Scientist: The target is the toxin CcdB: MSAARPWPLIVVSDAGMPQFDYYANPNPQSREWAPYIIDLQHEMLSSLGTRVMAPLVVAKPSGEPTMQRLNPVISIEDQDYFLSTAEMAAVPVKELSSCRGNLSEHRDELLAAVDLLFTAV

The starting design is a 67-residue minibinder: SKEELKELLKALERSIEGFANFTLDFYPKLKEKGDNESAEEHLRETLEVLAAMMENFSKVYEKLEKS

Predicted starting complex, target first:
């Protein structure tokens, strides 16, 4: 596994995509305010060729979402982003660029947000 | 809180719509590639995700009504 290589010189391979890897957002319509998407692939999806992902949206000082458990704030390179959990989508793997990094250190927060959509209460 | 339940319902509504739209868009593409067994498995799994979200939607809605 070469998960320790966030460099742009690494061509993305389909083999062994770890959960919580994040990538540049391939959608030009949202890239300006959501520069990254993060792999949340839950065990309940076993699709060939797609991964369940959600955008990481630039956090504004005064514009934070009101439900923080659903939209946790994550820091990447001294900039804050929130997980836009309700915008989860299956993204074809071939549309992904090279992996930019991994956010597994935030696993508990990220999974808790996803779980709200399935087992709230 | 009542406000949190309302926001969760809106989020669930968006997620359910997004997964339903993904299913309608992606399933034919898998069939186009000729892998019918993978397409059927993907459809079943996506429908299970949708069912889980819809069940959760109902539970949150019921709790909001009682609040």
């Amino acid at each position: 596994m070469s998960a320790a290589r966030p460099w742009p010189l690494i061509v993305v391979s389909d083999a062994g995509m770890p959960q919580f890897d994040y990538y540049a957002n391939p959608n030009p319509q949202s890239r300006e305010w959501a520069p990254y998407i993060i792999d949340l692939q839950h065990e309940m999806l076993s699709s060939l060729g797609t991964r369940v992902m959600a955008p990481l949206v630039v956090a504004k000082p005064s514009g934070e979402p009101t439900m923080q458990r659903l939209n946790p704030v994550i820091s990447i390179e001294d900039q804050d982003y929130f997980l836009s959990t309700a915008e989860m989508a299956a993204v074809p793997v071939k549309e992904l660029s090279s992996c930019r990094g991994n956010l597994s250190e935030h696993r508990d927060e990220l999974l808790a947000a996803v779980d709200l959509l399935f087992t709230a209460v | 809180s009542k406000e949190e339940l309302k926001e969760l319902l809106k989020a669930l509504e968006r997620s359910i719509e997004g997964f339903a739209n993904f299913t309608l868009d992606f399933y034919p593409k898998l069939k186009e590639k000729g892998d019918n067994e993978s397409a059927e498995e993907h459809l079943r799994e996506t429908l299970e995700v949708l069912a889980a979200m819809m069940e959760n939607f109902s539970k949150v809605y019921e709790k909001l009504e009682k609040s």

Where does it sit?

Colleague: Its two helices cover a hydrophobic patch around target L116, L117 and F118, and the strands bearing target T50 and A90. All structures and outcomes here are computed, not measured in a laboratory.

Scientist: Binder H42 hydrogen-bonds to target S47, and binder E45 touches target S46. Which way do H42L and E45V push binding?

Colleague: Upward, in the prediction, making this candidate the incumbent, our best so far. L42 rests on target T50 and A90, while V45 grazes those and V52. Nonpolar side chains probably suit these strands, though neither mutation is isolated.

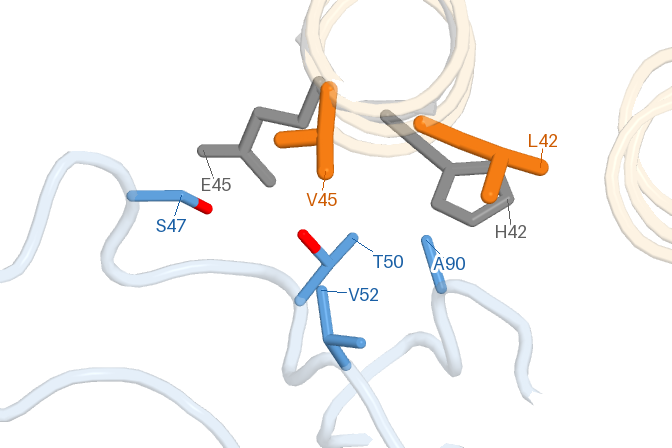
H42L and E45V near target S47, T50, V52 and A90, with the old binder overlaid on the new pose: old side chains gray, new orange, target blue. These views use one predicted model apiece and draw its polar contacts as dashes; the discussion ignores those that don't recur across predictions.

Scientist: Binder A11 grazes target L70, A86 and L117, and binder S15 hydrogen-bonds to A86's backbone. With A11M and S15V, does it attach better?

Colleague: No, less well, by prediction. M11 contacts target L70 and A86, and V15 meets target A86 and L117. Losing serine's hydroxyl may outweigh that packing.

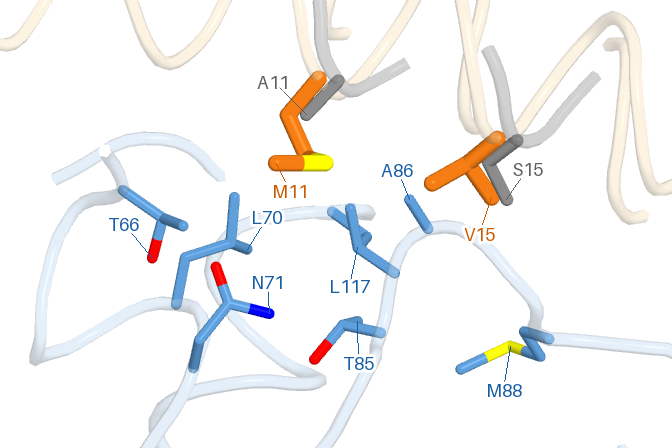
A11M and S15V near target L70, A86 and L117.

Scientist: Binder S15 bonds to target A86, and binder F22 lies along target A89 through P92. Do S15Y and F22L make a better binder?

Colleague: No, a far worse one is predicted. It has no reliable placement, so contacts cannot explain why.

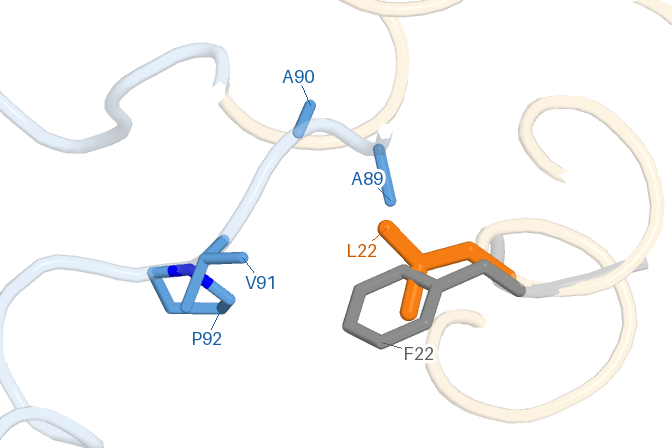
F22L overlaid on the earlier pose, beside target A89 through P92.

Scientist: Binder L8 touches target L116 and A120. Does L8Y, again with F22L, bind less or more avidly than the incumbent?

Colleague: Far less avidly, as modelled, again without a trustworthy position. The shared F22L is a suspect, but either tyrosine could also be too bulky.

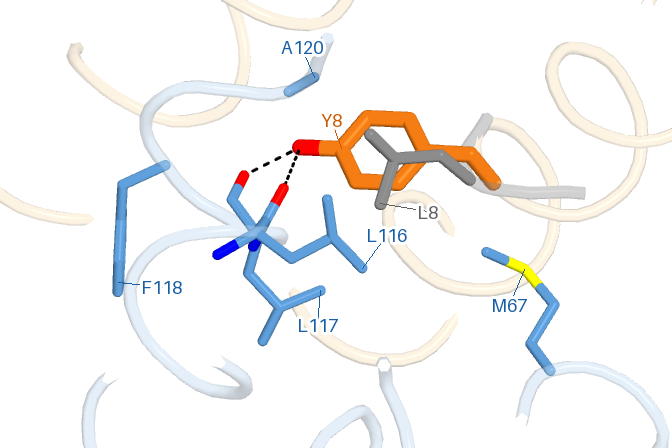
L8Y near target M67, L116 and A120.

Scientist: Binder F26 touches target E95. Is F26W favourable?

Colleague: Yes, it is predicted favourable and carries forward. W26 keeps target E95 and adds P92, suggesting that the larger ring reaches the proline's nonpolar surface.

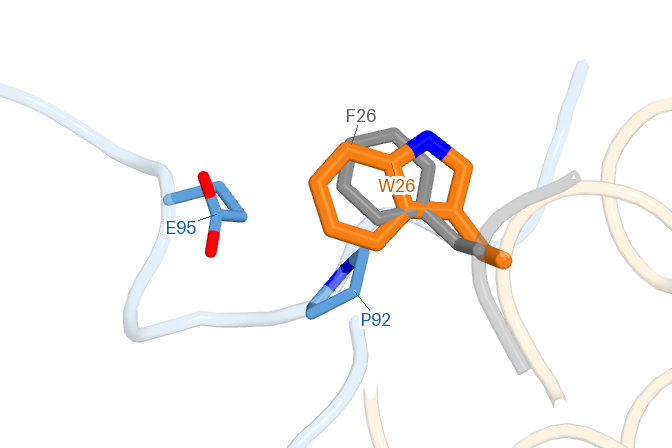
F26W beside target P92 and E95.

Scientist: Binder F22 covers target A89 through P92, while binder T23 has no lasting contact. What is the consequence of F22N with T23S?

Colleague: Enhanced predicted binding, so both stay. N22 keeps only target A89, while S23 touches target A90 and hydrogen-bonds to its backbone. This strand may welcome small polar partners.

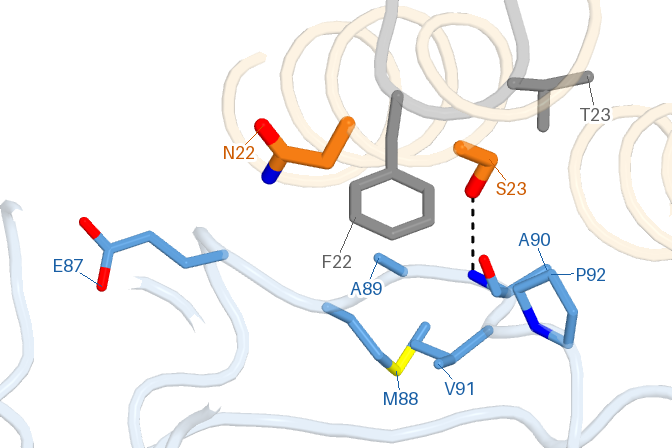
F22N and T23S near target A89 and A90.

Scientist: Binder W26 contacts target V91, P92 and E95, and binder V45 touches target T50. Which way do W26F and V45E push binding?

Colleague: Sharply downward, in the prediction. F26 retains those partners, but E45 only skims target Q41, L45, S47 and T50. Replacing a nonpolar contact with a charge may add to the cost of the smaller ring.

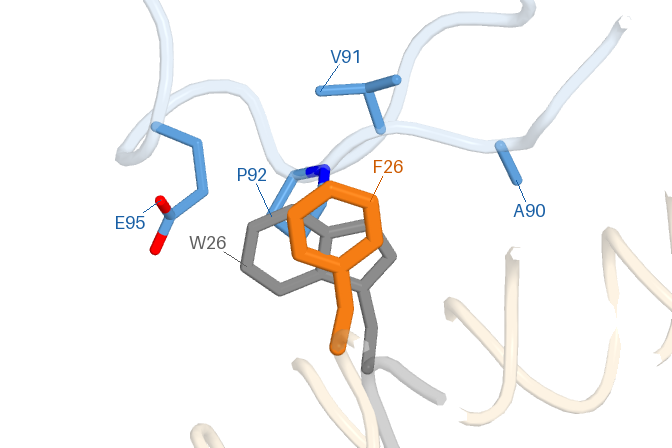
W26F near target V91, P92 and E95.

Scientist: Binder F19 touches target M88, A89 and A90; binder N22 and K63 touch target A89 and V121, respectively. After F19L, N22F and K63V, does it attach better?

Colleague: No, it is expected to attach much less well. L19 keeps only target A89, F22 meets target A89 and V91, and V63 loses steady contact. Losing F19's broad packing is one plausible cause.

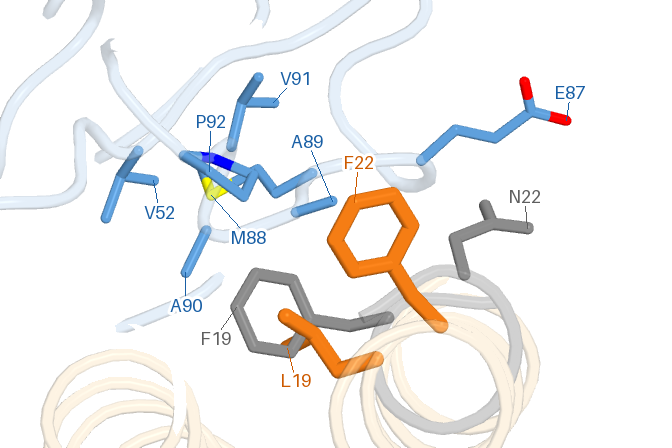
F19L and N22F near target M88, A89, A90 and V91.

Scientist: Binder E4 grazes target T66 and R69. Binder S15 bonds to target T85's backbone, and binder E41 bonds to target S47 while touching G49 and T50. Do E4T, S15T and E41D make a better binder?

Colleague: Yes, by prediction, and all three join the incumbent. T4 merely brushes target M67. T15 hydrogen-bonds to target A86's backbone and nestles against A86, M88 and L117, while D41 bonds to target G49's backbone. Threonine may help by offering both a hydroxyl and a methyl, but credit cannot be separated.

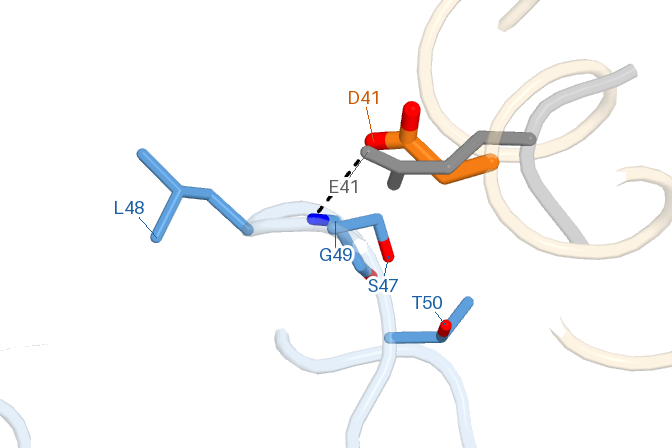
E41D near target S47, G49 and T50.

Scientist: Binder G18 has no steady partner, and binder S38 grazes target G49 and T50. With G18N and S38G, is binding less or more avid?

Colleague: About equally avid, as computed, so the incumbent stays. N18 hydrogen-bonds to target A86 and E87, while G38 has no lasting contact. Binder T15 loses its A86 bond, perhaps cancelling the gain.

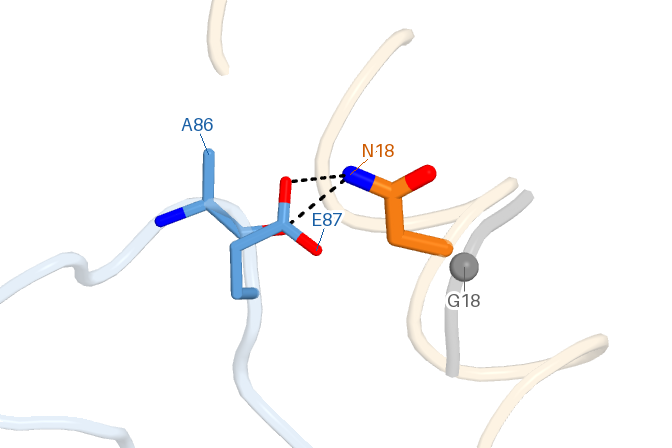
G18N beside target A86 and E87.

Scientist: Binder L12, L42 and K63 touch target L117, T50 and V121, respectively. Are L12F, L42F and K63I favourable?

Colleague: No, strongly unfavourable in the prediction. F12 adds target A120, F42 adds target A90 and P92, and I63 scarcely reaches V121. Binder T15 loses its packing, so the larger rings may disturb the fit.

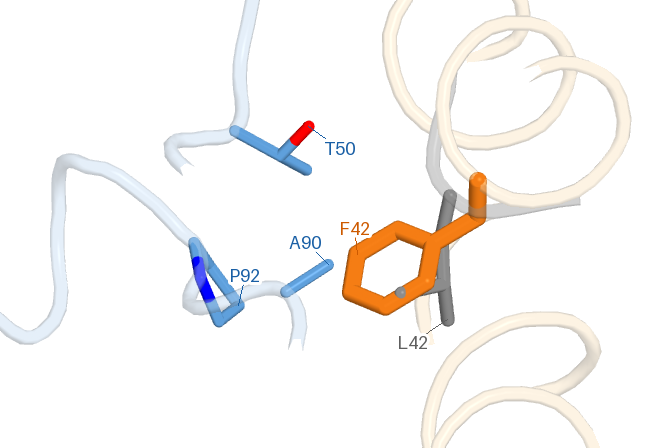
L42F near target T50, A90 and P92.

Scientist: Binder E48 touches target L9 and I10, while binder E55 lacks a steady partner. What follows from E48Q and E55D?

Colleague: Essentially unaltered predicted binding, and neither is kept. Q48 only brushes target L45 and D55 remains unengaged, suggesting the lost contacts matter little.

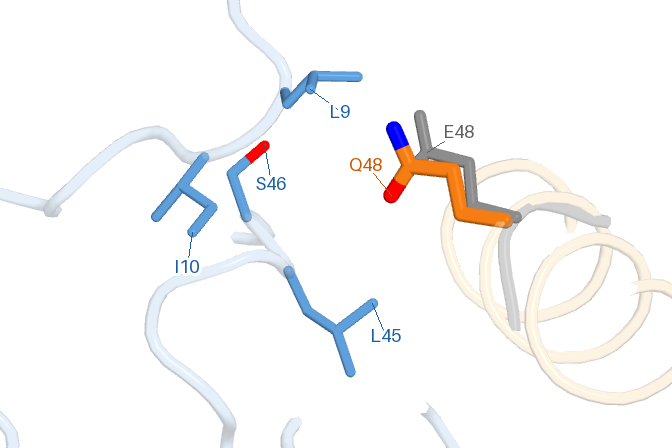
E48Q near target L9, I10 and L45.

Scientist: Binder N22 touches target A89 and bonds to A90's backbone; binder V49 touches target F118. Which way do N22K and V49I push binding?

Colleague: Downward, as modelled. K22 forms a salt bridge with target E87, and I49 adds target V52. However, binder positions 22 and 15 lose their bonds to the target backbone, which may matter more.

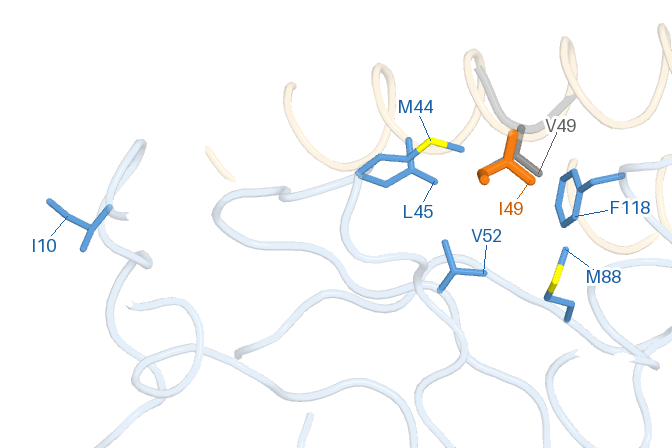
V49I near target V52 and F118.

Scientist: Binder L42 rests on target T50, and binder A52 and M53 on target F118. After L42R, A52D and M53I, does it attach better?

Colleague: No, far less well by prediction, with no dependable pose. Putting charges at two packing positions could be responsible.

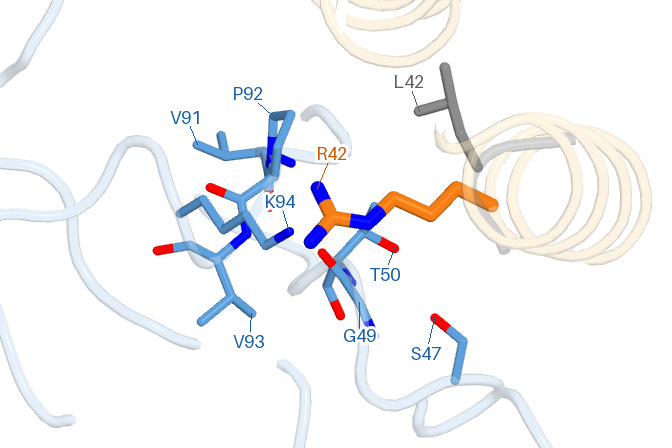
L42R overlaid on the earlier pose, near target T50, P92 and K94.

Scientist: Binder K59 makes no persistent contact. Does K59R make a better binder?

Colleague: No, it is predicted to be much the same and is not kept. R59 hydrogen-bonds to target F118's backbone, perhaps gaining little over bonding to water.

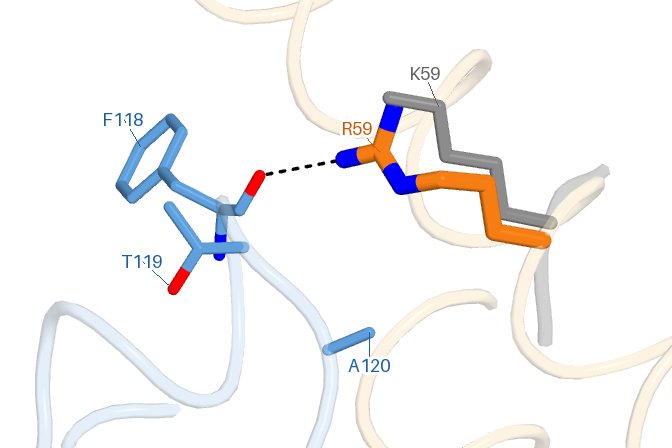
K59R near target F118, T119 and A120.

Scientist: Binder L8 sits against target L116. Does the L8M candidate bind less or more avidly?

Colleague: Less avidly, as computed. M8 contacts target M67 instead, while binder T15 and F19 lose some contacts. Branched leucine may seat this helix better.

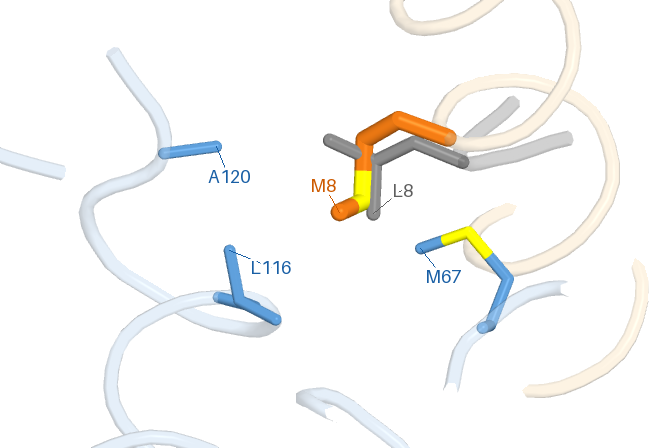
L8M near target M67, L116 and A120.

Scientist: Binder L12 touches target L117, and binder S38 skims target G49 and T50. Are L12K and S38L favourable?

Colleague: No, they are predicted to be very unfavourable. K12 bonds to target L117's backbone, and L38 meets target G49 and K94. Giving up hydrophobic packing at position 12 is a likely cost, though it is not isolated.

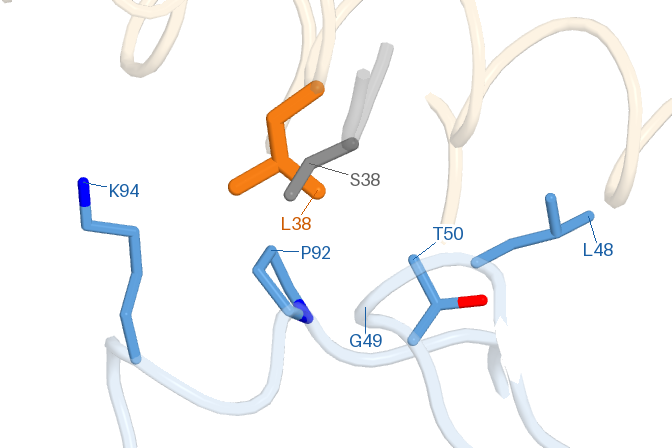
S38L near target G49, T50 and K94.

Scientist: Binder W26 touches target P92 and E95, and binder E48 touches target L9 and I10. What is the consequence of W26F with E48K?

Colleague: Predicted binding is about unchanged, so the incumbent stays. F26 keeps both partners, and K48 grazes target L45 and S46. Tryptophan's earlier advantage may depend on context, or E48K may offset its loss.

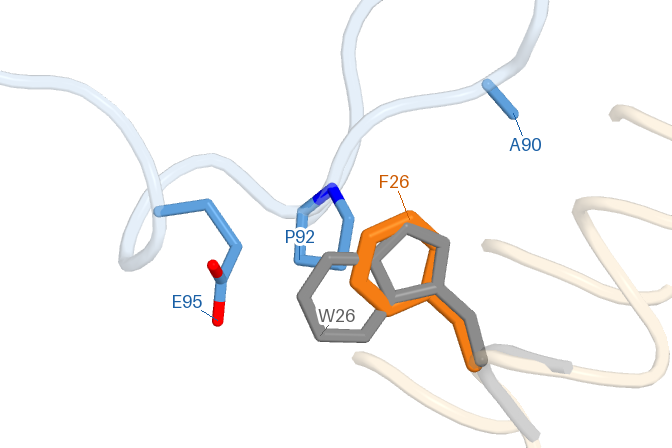
W26F near target A90, P92 and E95.

Scientist: Which design is best overall?

Colleague: The one carrying E4T, S15T, F22N, T23S, F26W, E41D, H42L and E45V. It is predicted to bind far better than the start, with a confidently modelled interface: SKETLKELLKALERTIEGFANNSLDWYPKLKEKGDNESAEDLLRVTLEVLAAMMENFSKVYEKLEKS

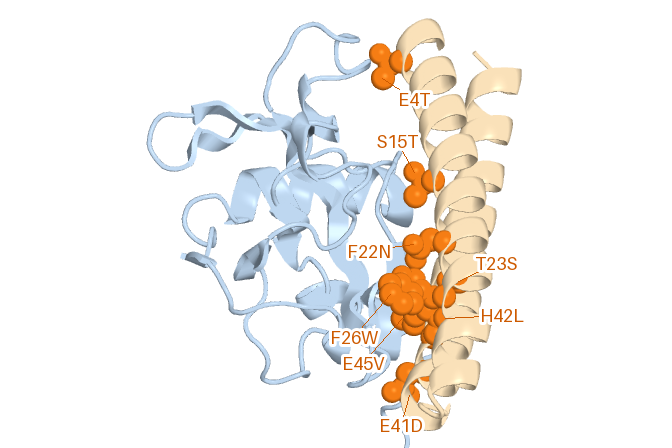
The final complex, with the target pale blue, the binder pale orange and side chains that differ from the start as orange spheres.

Scientist: What does this target want from a binder?

Colleague: The predictions favour closely fitted hydrophobic packing: binder L8 and L12 on target L116 and L117, binder F19 across target V52 and M88 through A90, and binder V49, A52 and M53 around target F118. They also favour moderately sized nonpolar residues at binder 42 and 45, and an aromatic at 26 against target P92.

Alongside that packing, they favour short polar side chains that reach the target backbone: binder T15 to A86, N22 to A90, D41 to G49, and N56 to L116, L117 and A120.

They argue against replacing binder L8, shrinking F19, enlarging positions 12 and 42, or placing charges at 12, 42, 45 and 52, although most of that evidence comes from combined mutations. Extra contacts seem to offer little when they displace the existing backbone bonds.